# Side-chain substitutions in a minibinder against a MerR family regulator

A long helix with exposed hydrophobic side chains poses a particular chemical problem: a binder must cover a narrow nonpolar strip while accommodating the polar and charged groups along its edges. The target here, a MerR family transcriptional regulator from Arachidicoccus, presents such a surface to a 90-residue minibinder. All structures and binding effects below are computed estimates that only experiments could confirm.

Target sequence: MDAEVDLISIPPDEELYKKQYYSISIVAKWFRVNNSLLRFWENEFKILKPKKNKKGDRFFRPEDVKNLQIIYYLLRQKKLTISGAIKHLKAHKENTEVNLQIIHSLNNFKSFLLELKTNTEK

Starting binder sequence: HLDEELIEKIYKETDELEELFKKMNVRIYLIKVSNPRERREFKNLRELVDYILERRGDIEVRPLSDPLELLLIKRKDGEEYEVKIELEPQ

A model of the two together, with the target as the first chain:
């Protein structure tokens, strides 16, 4: 049994914010979850406010996607219950977003510096 | 608490990366975008990380297209500061 590979692939902020809306199917693919789970999370997490058209189709804004990243981390990586994630998210949303961006930036620094070091040490 | 776990992860990764920064003679600057003469240097990566963590409620953090740059945006007035990681020549 190899390690579970969680290949979520959310666009970086520059690309994410190029569109105002994303369909639930696209977002579900990014997070590797089904549409019904995203609808369930929408109902449980008040910070998720996707726009609905007249037909009831859901469109996620980039801000909703960023909030989903936090929810995904809490539920899948830290393995909190839904109730536990709601409590923590409500109390710490801004801090959590900054913390996750710091981690992302540290990974970017590391990857690029290692690539640069290899290229400059020929 | 989850926040504490993320902070522990941040510091662990910061400490691991600090050795690479030391080997590569990295300098770290904070530069006011509207007035680049207004700048400061951080002693090391840990000081940059502490600076950001202390101000989480006051700033938004965004990556830039350059992987050695980071944008800090004050929530109150939108003032922008750029973090630059520069390799010092030897």
């Amino acid at each position: 049994m190899d390690a579970e590979v969680d290949l979520i692939s959310i666009p970086p902020d520059e690309e994410l914010y190029k569109k105002q809306y994303y369909s639930i199917s696209i977002v579900a693919k990014w997070f590797r979850v089904n549409n019904s789970l995203l609808r369930f999370w929408e109902n449980e997490f008040k910070i998720l406010k996707p726009k609905k058209n007249k037909k009831g189709d859901r469109f996620f804004r980039p801000e909703d996607v960023k909030n989903l990243q936090i929810i995904y981390y809490l539920l899948r990586q830290k393995k909190l219950t839904i109730s536990g994630a709601i409590k923590h998210l409500k109390a710490h949303k801004e801090n959590t977003e900054v913390n996750l961006q710091i981690i992302h930036s540290l990974n970017n620094f590391k990857s690029f510096l290692l690539e640069l070091k290899t290229n400059t040490e020929k | 608490h989850l926040d504490e776990e993320l902070i522990e992860k941040i510091y662990k990764e910061t400490d691991e990366l600090e050795e690479l920064f030391k080997k590569m003679n990295v300098r770290i600057y904070l530069i006011k975008v509207s007035n680049p003469r207004e700048r400061r240097e951080f002693k090391n990566l840990r000081e940059l990380v502490d600076y950001i963590l202390e101000r989480r409620g006051d700033i938004e953090v965004r990556p830039l297209s350059d992987p050695l740059e980071l944008l800090l945006i004050k929530r109150k007035d939108g003032e922008e500061y750029e973090v630059k990681i520069e390799l010092e020549p030897q």

In the starting model, binder L6, I10, L17, L20 and F21 on helix 1 lie along the target from N99 to L114, with further contacts from helix 2, the strands and the loops. Each step makes substitutions in the parent sequence, meaning the best binder so far, and is compared with it.

## 1. L2M/V49A

L2M/V49A is predicted to be harmless but brings no gain, so the parent sequence stays. Neither binder position, in the N-terminal loop and helix 2 respectively, holds a persistent target contact before or after. Elsewhere, packing is gained at target F109 and lost at I102 and L106.

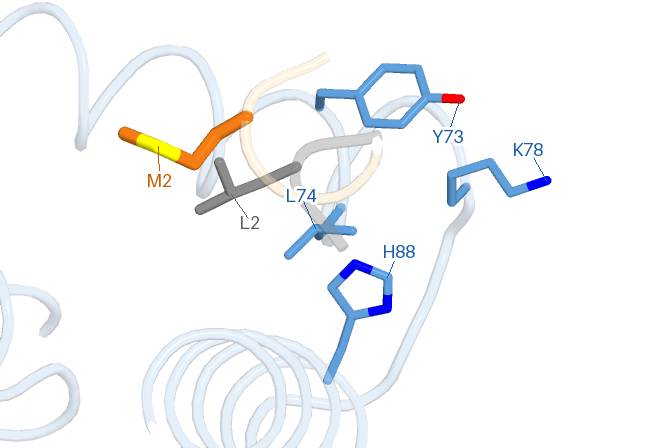
Binder L2M near target Y73, L74, K78 and H88, with the old side chain gray, the new one orange and target residues blue. In every panel, a dashed line is a polar contact in that particular model; the discussion ignores those that don't recur across predictions.

## 2. P63T

P63T ranks higher and enters the parent sequence. The loop proline only grazes target Q101. Threonine packs against Q101, hydrogen-bonds to target D13, and forms backbone-to-backbone hydrogen bonds with D13 and E14. Unlike proline, it offers a backbone NH and a hydroxyl, which plausibly lets the loop engage this acidic segment.

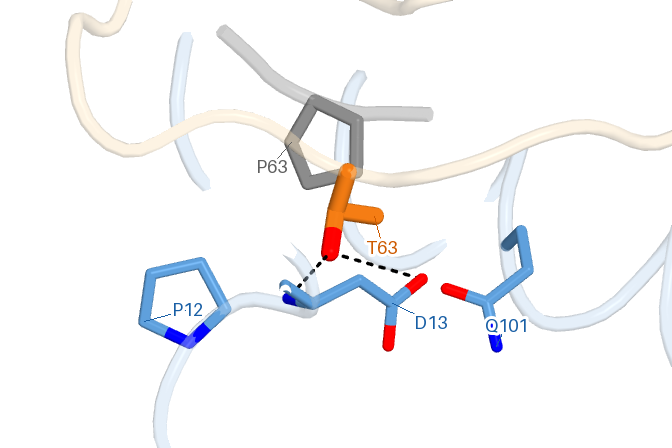
Binder P63T with target P12, D13 and Q101.

## 3. E5D/E13L

Predicted affinity rises with E5D/E13L, and both helix 1 substitutions are carried forward. Binder D5 keeps the glutamate's salt bridge to target K78 and adds packing and a hydrogen bond with Y73. Binder L13 trades a salt bridge to target K110 for packing against I103, L106 and N107, extending the helix's nonpolar face. Either substitution, or both, could account for the gain.

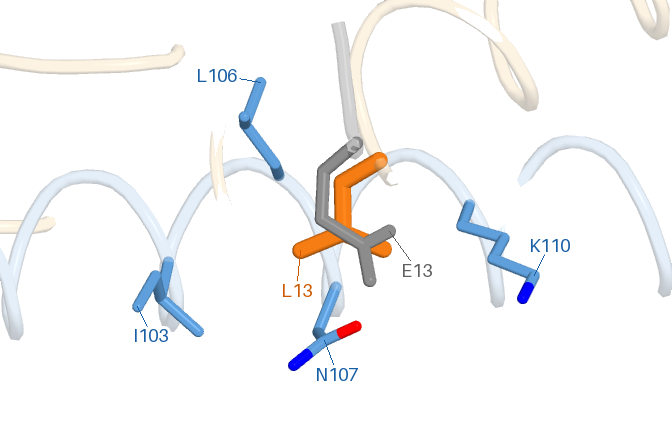
Binder E13L with target I103, L106, N107 and K110.

## 4. D3E/R56Y

D3E/R56Y is expected to hurt and is not kept. Both loop positions retain their hydrogen bonds, E3 to target T96 and N99 and Y56 to target N99, and both now reach target N95. However, binder D5 loses target Y73, and binder L53 leaves target I102. This step cannot separate the effects of the two substitutions.

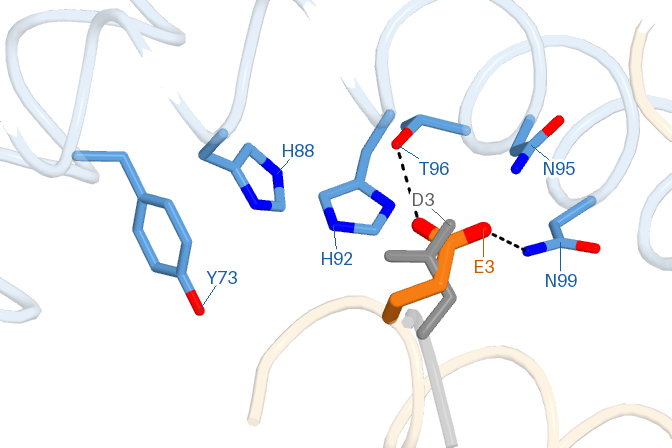
Binder D3E with target Y73, N95, T96 and N99.

## 5. D3E/I73R

D3E/I73R ranks lower than the parent sequence. Binder position 73, on strand 4, makes no lasting target contact as either residue. Binder E3 adds a hydrogen bond to target H88 but stops packing against T96, and binder D5 again disengages from target Y73.

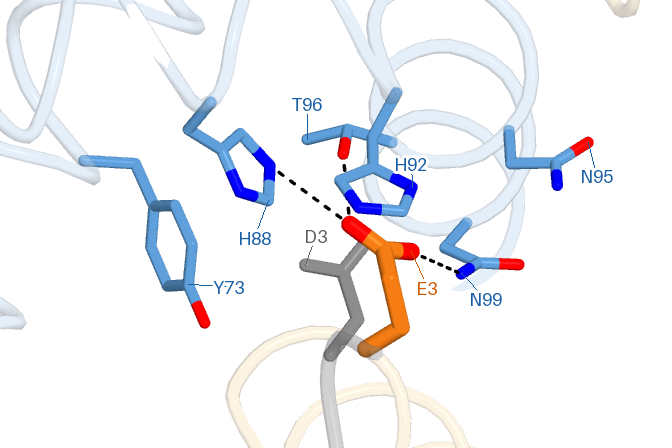
Binder D3E with target Y73, H88, T96 and N99.

## 6. D3E/M24F

Predicted affinity falls sharply with D3E/M24F. In the parent sequence, binder D3 hydrogen-bonds to target T96 and N99, while binder loop residue M24 just brushes target L113 and L116. The variant cannot be placed reliably on the target, so its contacts offer no explanation.

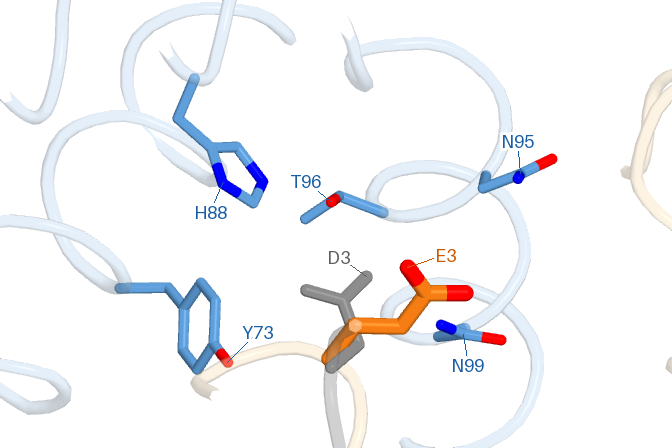
Binder D3E, laid onto the earlier design's pose, with target H88, T96 and N99.

## 7. I85F

I85F leaves predicted affinity essentially unchanged and is not adopted. On binder strand 5, isoleucine and phenylalanine both rest against target F109, suggesting that an aliphatic side chain serves here as well as an aromatic ring.

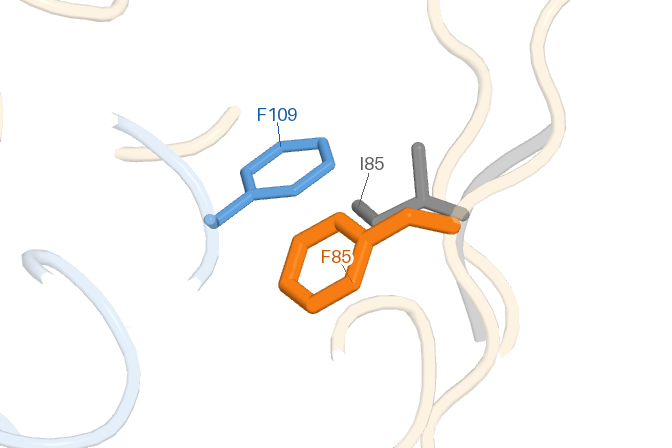
Binder I85F with target F109.

## 8. D3E

D3E alone is predicted to be strongly harmful. The aspartate's hydrogen bonds to target T96 and N99 give way to glancing contact with H92, N95 and N99, and binder D5 loses target Y73. The extra methylene group probably shifts the way the binder's N-terminus sits on the target.

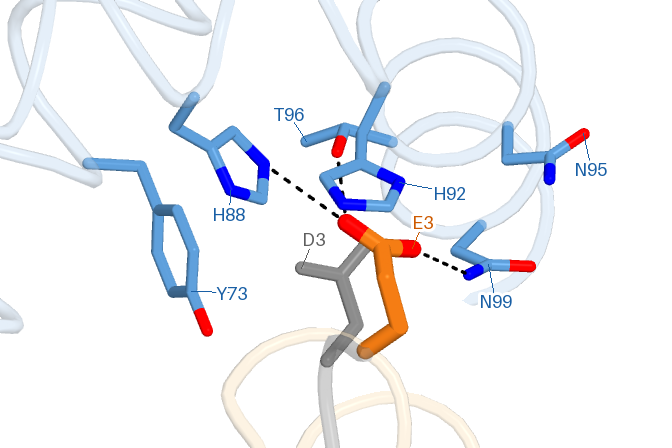
Binder D3E with target H92, N95, T96 and N99.

## 9. L2I/K84E

L2I/K84E ranks lower and is discarded. Binder L2 lies against target H88 and H92, whereas the β-branched isoleucine keeps only H88. Binder position 84, on strand 5, stays out of the interface with either charge. Binder T63 also loses a hydrogen bond to target D13 and its packing with Q101. Neither substitution can be singled out as the cause.

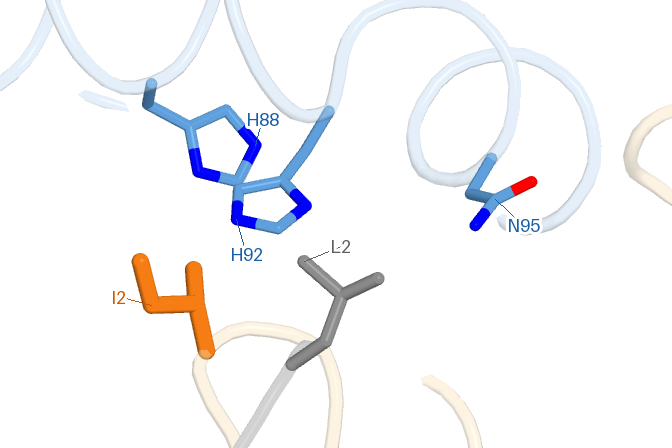
Binder L2I with target H88, H92 and N95.

## 10. L64I

Predicted affinity falls with L64I. Leucine in this binder loop packs against target E14, but isoleucine only skims P12, E14 and N108. The neighbouring binder residues also suffer: R62 leaves target Y17, and T63 loses a hydrogen bond to target D13. Branching close to the backbone may distort the loop.

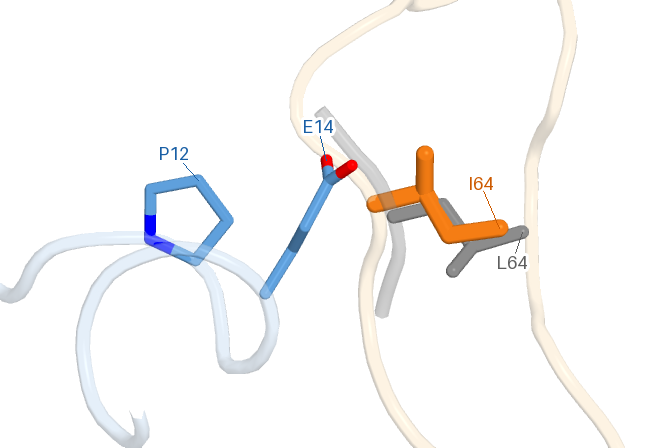
Binder L64I with target P12 and E14.

## 11. D3E/P36R

D3E/P36R ranks far lower. Binder loop position 36 has no stable target contact before or after. As with D3E alone, the hydrogen bonds to target T96 and N99 disappear and binder D5 releases target Y73, so D3E is probably sufficient to explain the result.

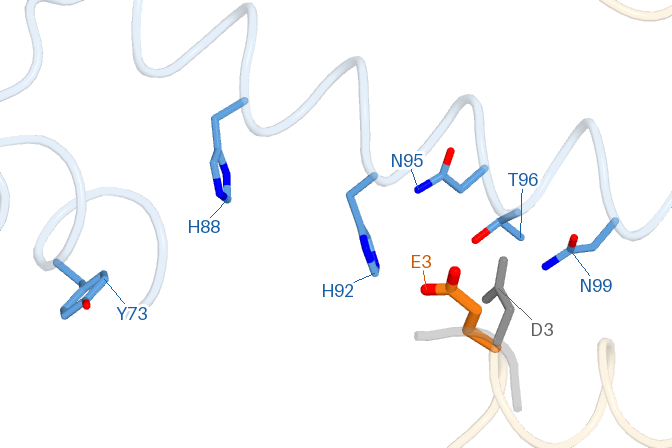
Binder D3E with target Y73, H92, T96 and N99.

## 12. P67M

P67M is predicted to be harmful. Methionine meets the same target residues as proline, N108 and F112, but binder L68 loses target F109 and binder T63 loses a hydrogen bond to target D13. The proline ring may hold this loop in a shape that positions nearby residues.

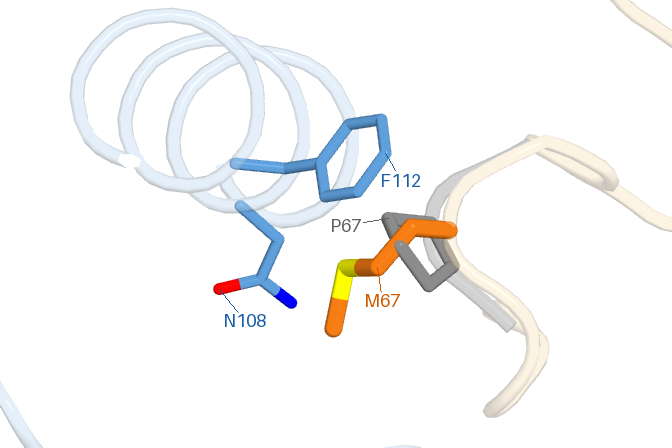
Binder P67M with target N108 and F112.

## 13. R56Y

R56Y alone is expected to hurt substantially. Tyrosine preserves the arginine's packing with target V98 and hydrogen bond to N99, and adds packing with N95 and N99. Meanwhile, binder L53 loses target I102 and binder T63 loses a hydrogen bond to target D13. The ring may fit poorly in these surroundings, although the contacts do not fully explain so large a drop.

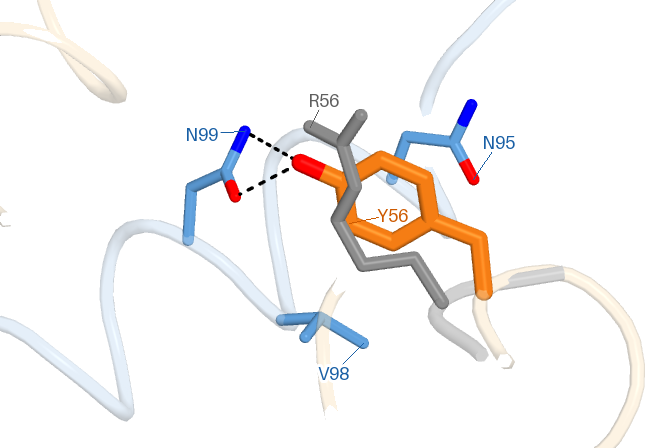
Binder R56Y with target N95, V98 and N99.

## 14. D5G/R56H

D5G/R56H ranks lower, leaving the parent sequence in place. Glycine removes binder D5's interactions with target Y73 and K78 and may also destabilize helix 1. Binder H56 keeps contact with target V98 and N99 and adds N95, while binder D3 loses its hydrogen bond to N99. Either substitution may contribute to the decline.

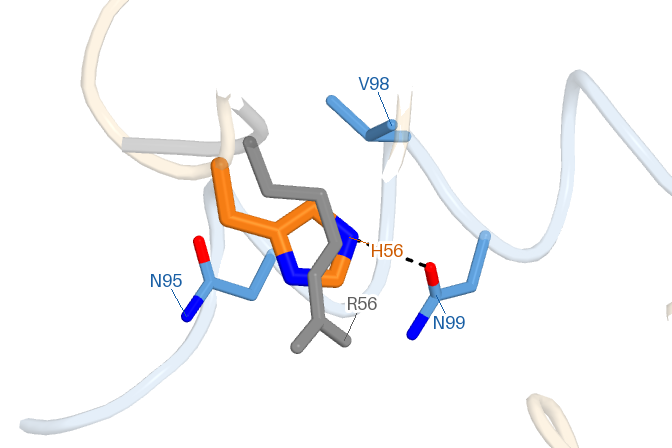
Binder R56H with target N95, V98 and N99.

## 15. L53R/R56Y

L53R/R56Y is predicted to be helpful, and the pair joins the parent sequence. On helix 2, binder R53 gives up the leucine's packing with target I102 and finds no steady replacement. Binder Y56 contacts target N95, V98 and N99 just as in step 13, but this time binder T63 keeps its hydrogen bonding to target D13.

Because R56Y alone ranks far lower against the same parent sequence, L53R makes the difference when tyrosine is present. A flexible, solvent-compatible arginine may leave more room for the ring, though the contacts do not establish this. The effect of L53R on its own is unknown.

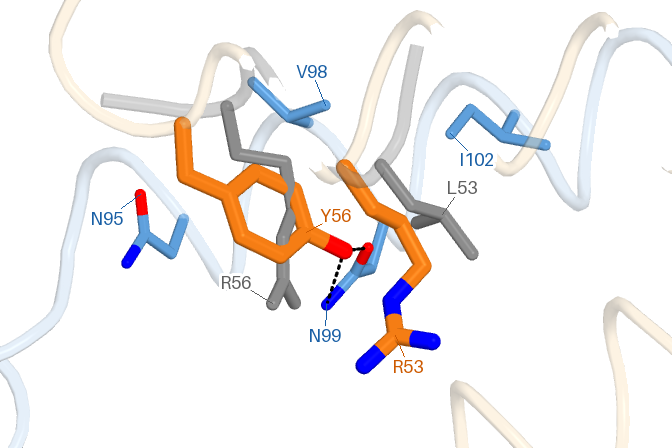
Binder L53R/R56Y with target N95, V98, N99 and I102.

## 16. D3E

In the new parent sequence, D3E makes predicted affinity fall steeply. Glutamate still hydrogen-bonds to target T96 and N99 and also engages H88, but lacks the aspartate's bond to the T96 backbone. Binder L2 exchanges target H92 for packing with K78 and L80, and binder D5 loses target Y73. The new contacts apparently fail to compensate for this rearrangement.

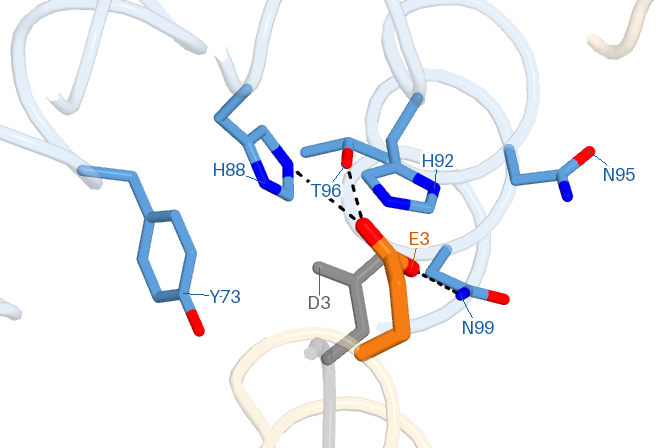
Binder D3E with target Y73, H88, H92 and T96.

## 17. D3E/K12E

D3E/K12E is expected to hurt. Binder position 12, on helix 1, has no persistent target partner as lysine or glutamate. Binder E3 repeats the pattern of step 16, gaining target H88 and losing the T96 backbone, while binder D5 parts from target Y73. The contacts do not explain why the penalty is milder.

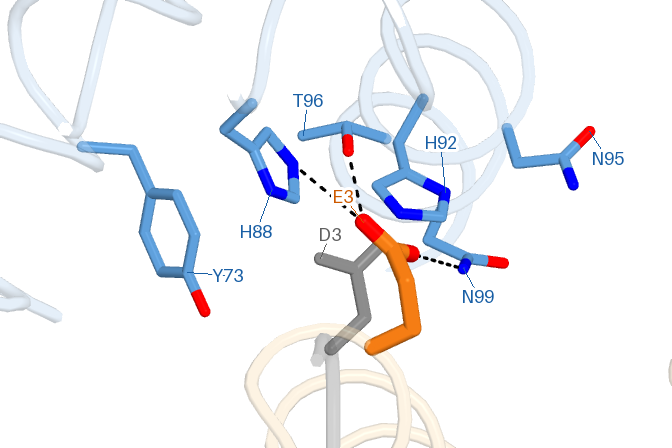
Binder D3E with target H88, T96 and N99.

## 18. D3E/V49A

D3E/V49A ranks much lower. Binder position 49 remains outside the interface. Binder E3 again acquires a hydrogen bond to target H88 and loses the one to the T96 backbone, and binder D5 loses target Y73, pointing to D3E as the likely cause.

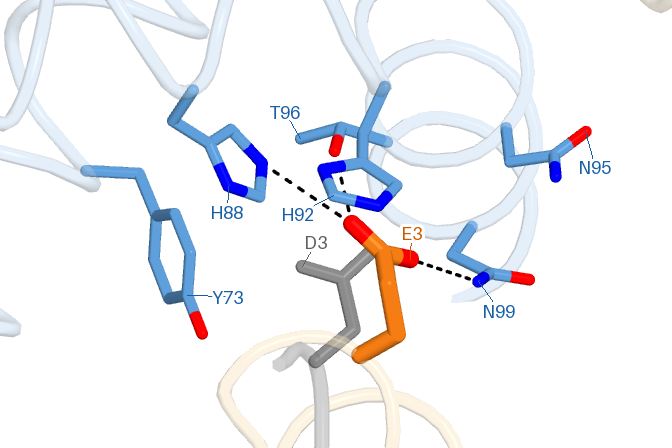
Binder D3E with target Y73, H88 and T96.

## 19. V49A

V49A alone is predicted to be harmless, with no advantage, and is not carried forward. Neither valine nor alanine at this helix 2 position steadily contacts the target, and gains and losses elsewhere appear to balance. This supports attributing the drop in step 18 to D3E.

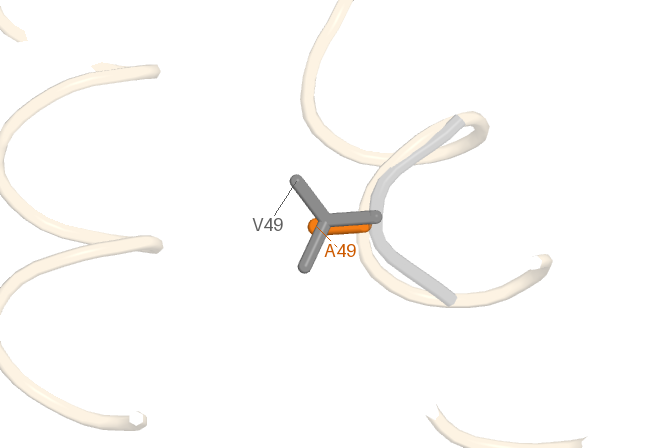
Binder V49A, with no target residue close enough to be drawn.

## The final design and what the target favors

The best design is that of step 15. It carries E5D/E13L/L53R/R56Y/P63T, ranks far higher than the starting binder, and has a confidently predicted interface.

Final binder sequence: HLDEDLIEKIYKLTDELEELFKKMNVRIYLIKVSNPRERREFKNLRELVDYIRERYGDIEVRTLSDPLELLLIKRKDGEEYEVKIELEPQ

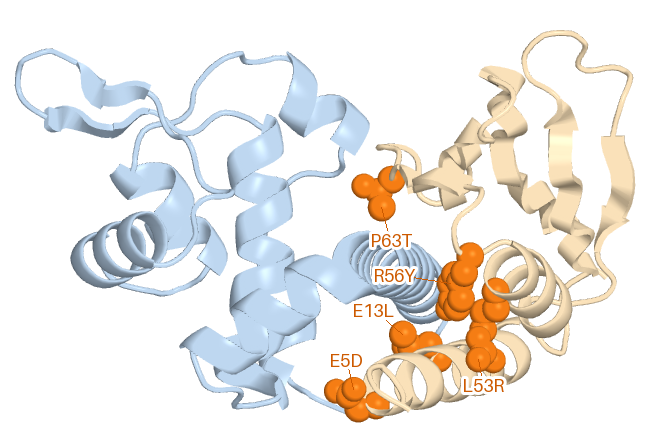
The whole final complex, with the target pale blue, the binder pale orange and side chains that differ from the start as orange spheres.

The predictions favor continuous nonpolar cover along the target helix. Binder L6, I10, L13, L17, L20 and F21 provide it from target N99 to L114, while binder P67, L68, L70 and I85 gather around target F109 and F112. Binder position 85 accepts isoleucine or phenylalanine, but position 67 prefers proline to methionine.

Around this strip, the models favor short polar side chains: binder D3 against target T96 and N99, binder D5 against target Y73 and K78, and binder T63 against target D13 and E14, with leucine preferred to isoleucine beside it at position 64. Tyrosine at binder position 56 covers target N95, V98 and N99, but among these variants it is favored only together with arginine at binder position 53.

The predictions argue most consistently against glutamate at binder position 3, since every variant carrying it ranks lower, even when it makes new contacts. They also disfavor substitutions that pull binder D5 from target Y73 or cost binder T63 a hydrogen bond to target D13, including those made elsewhere in the chain.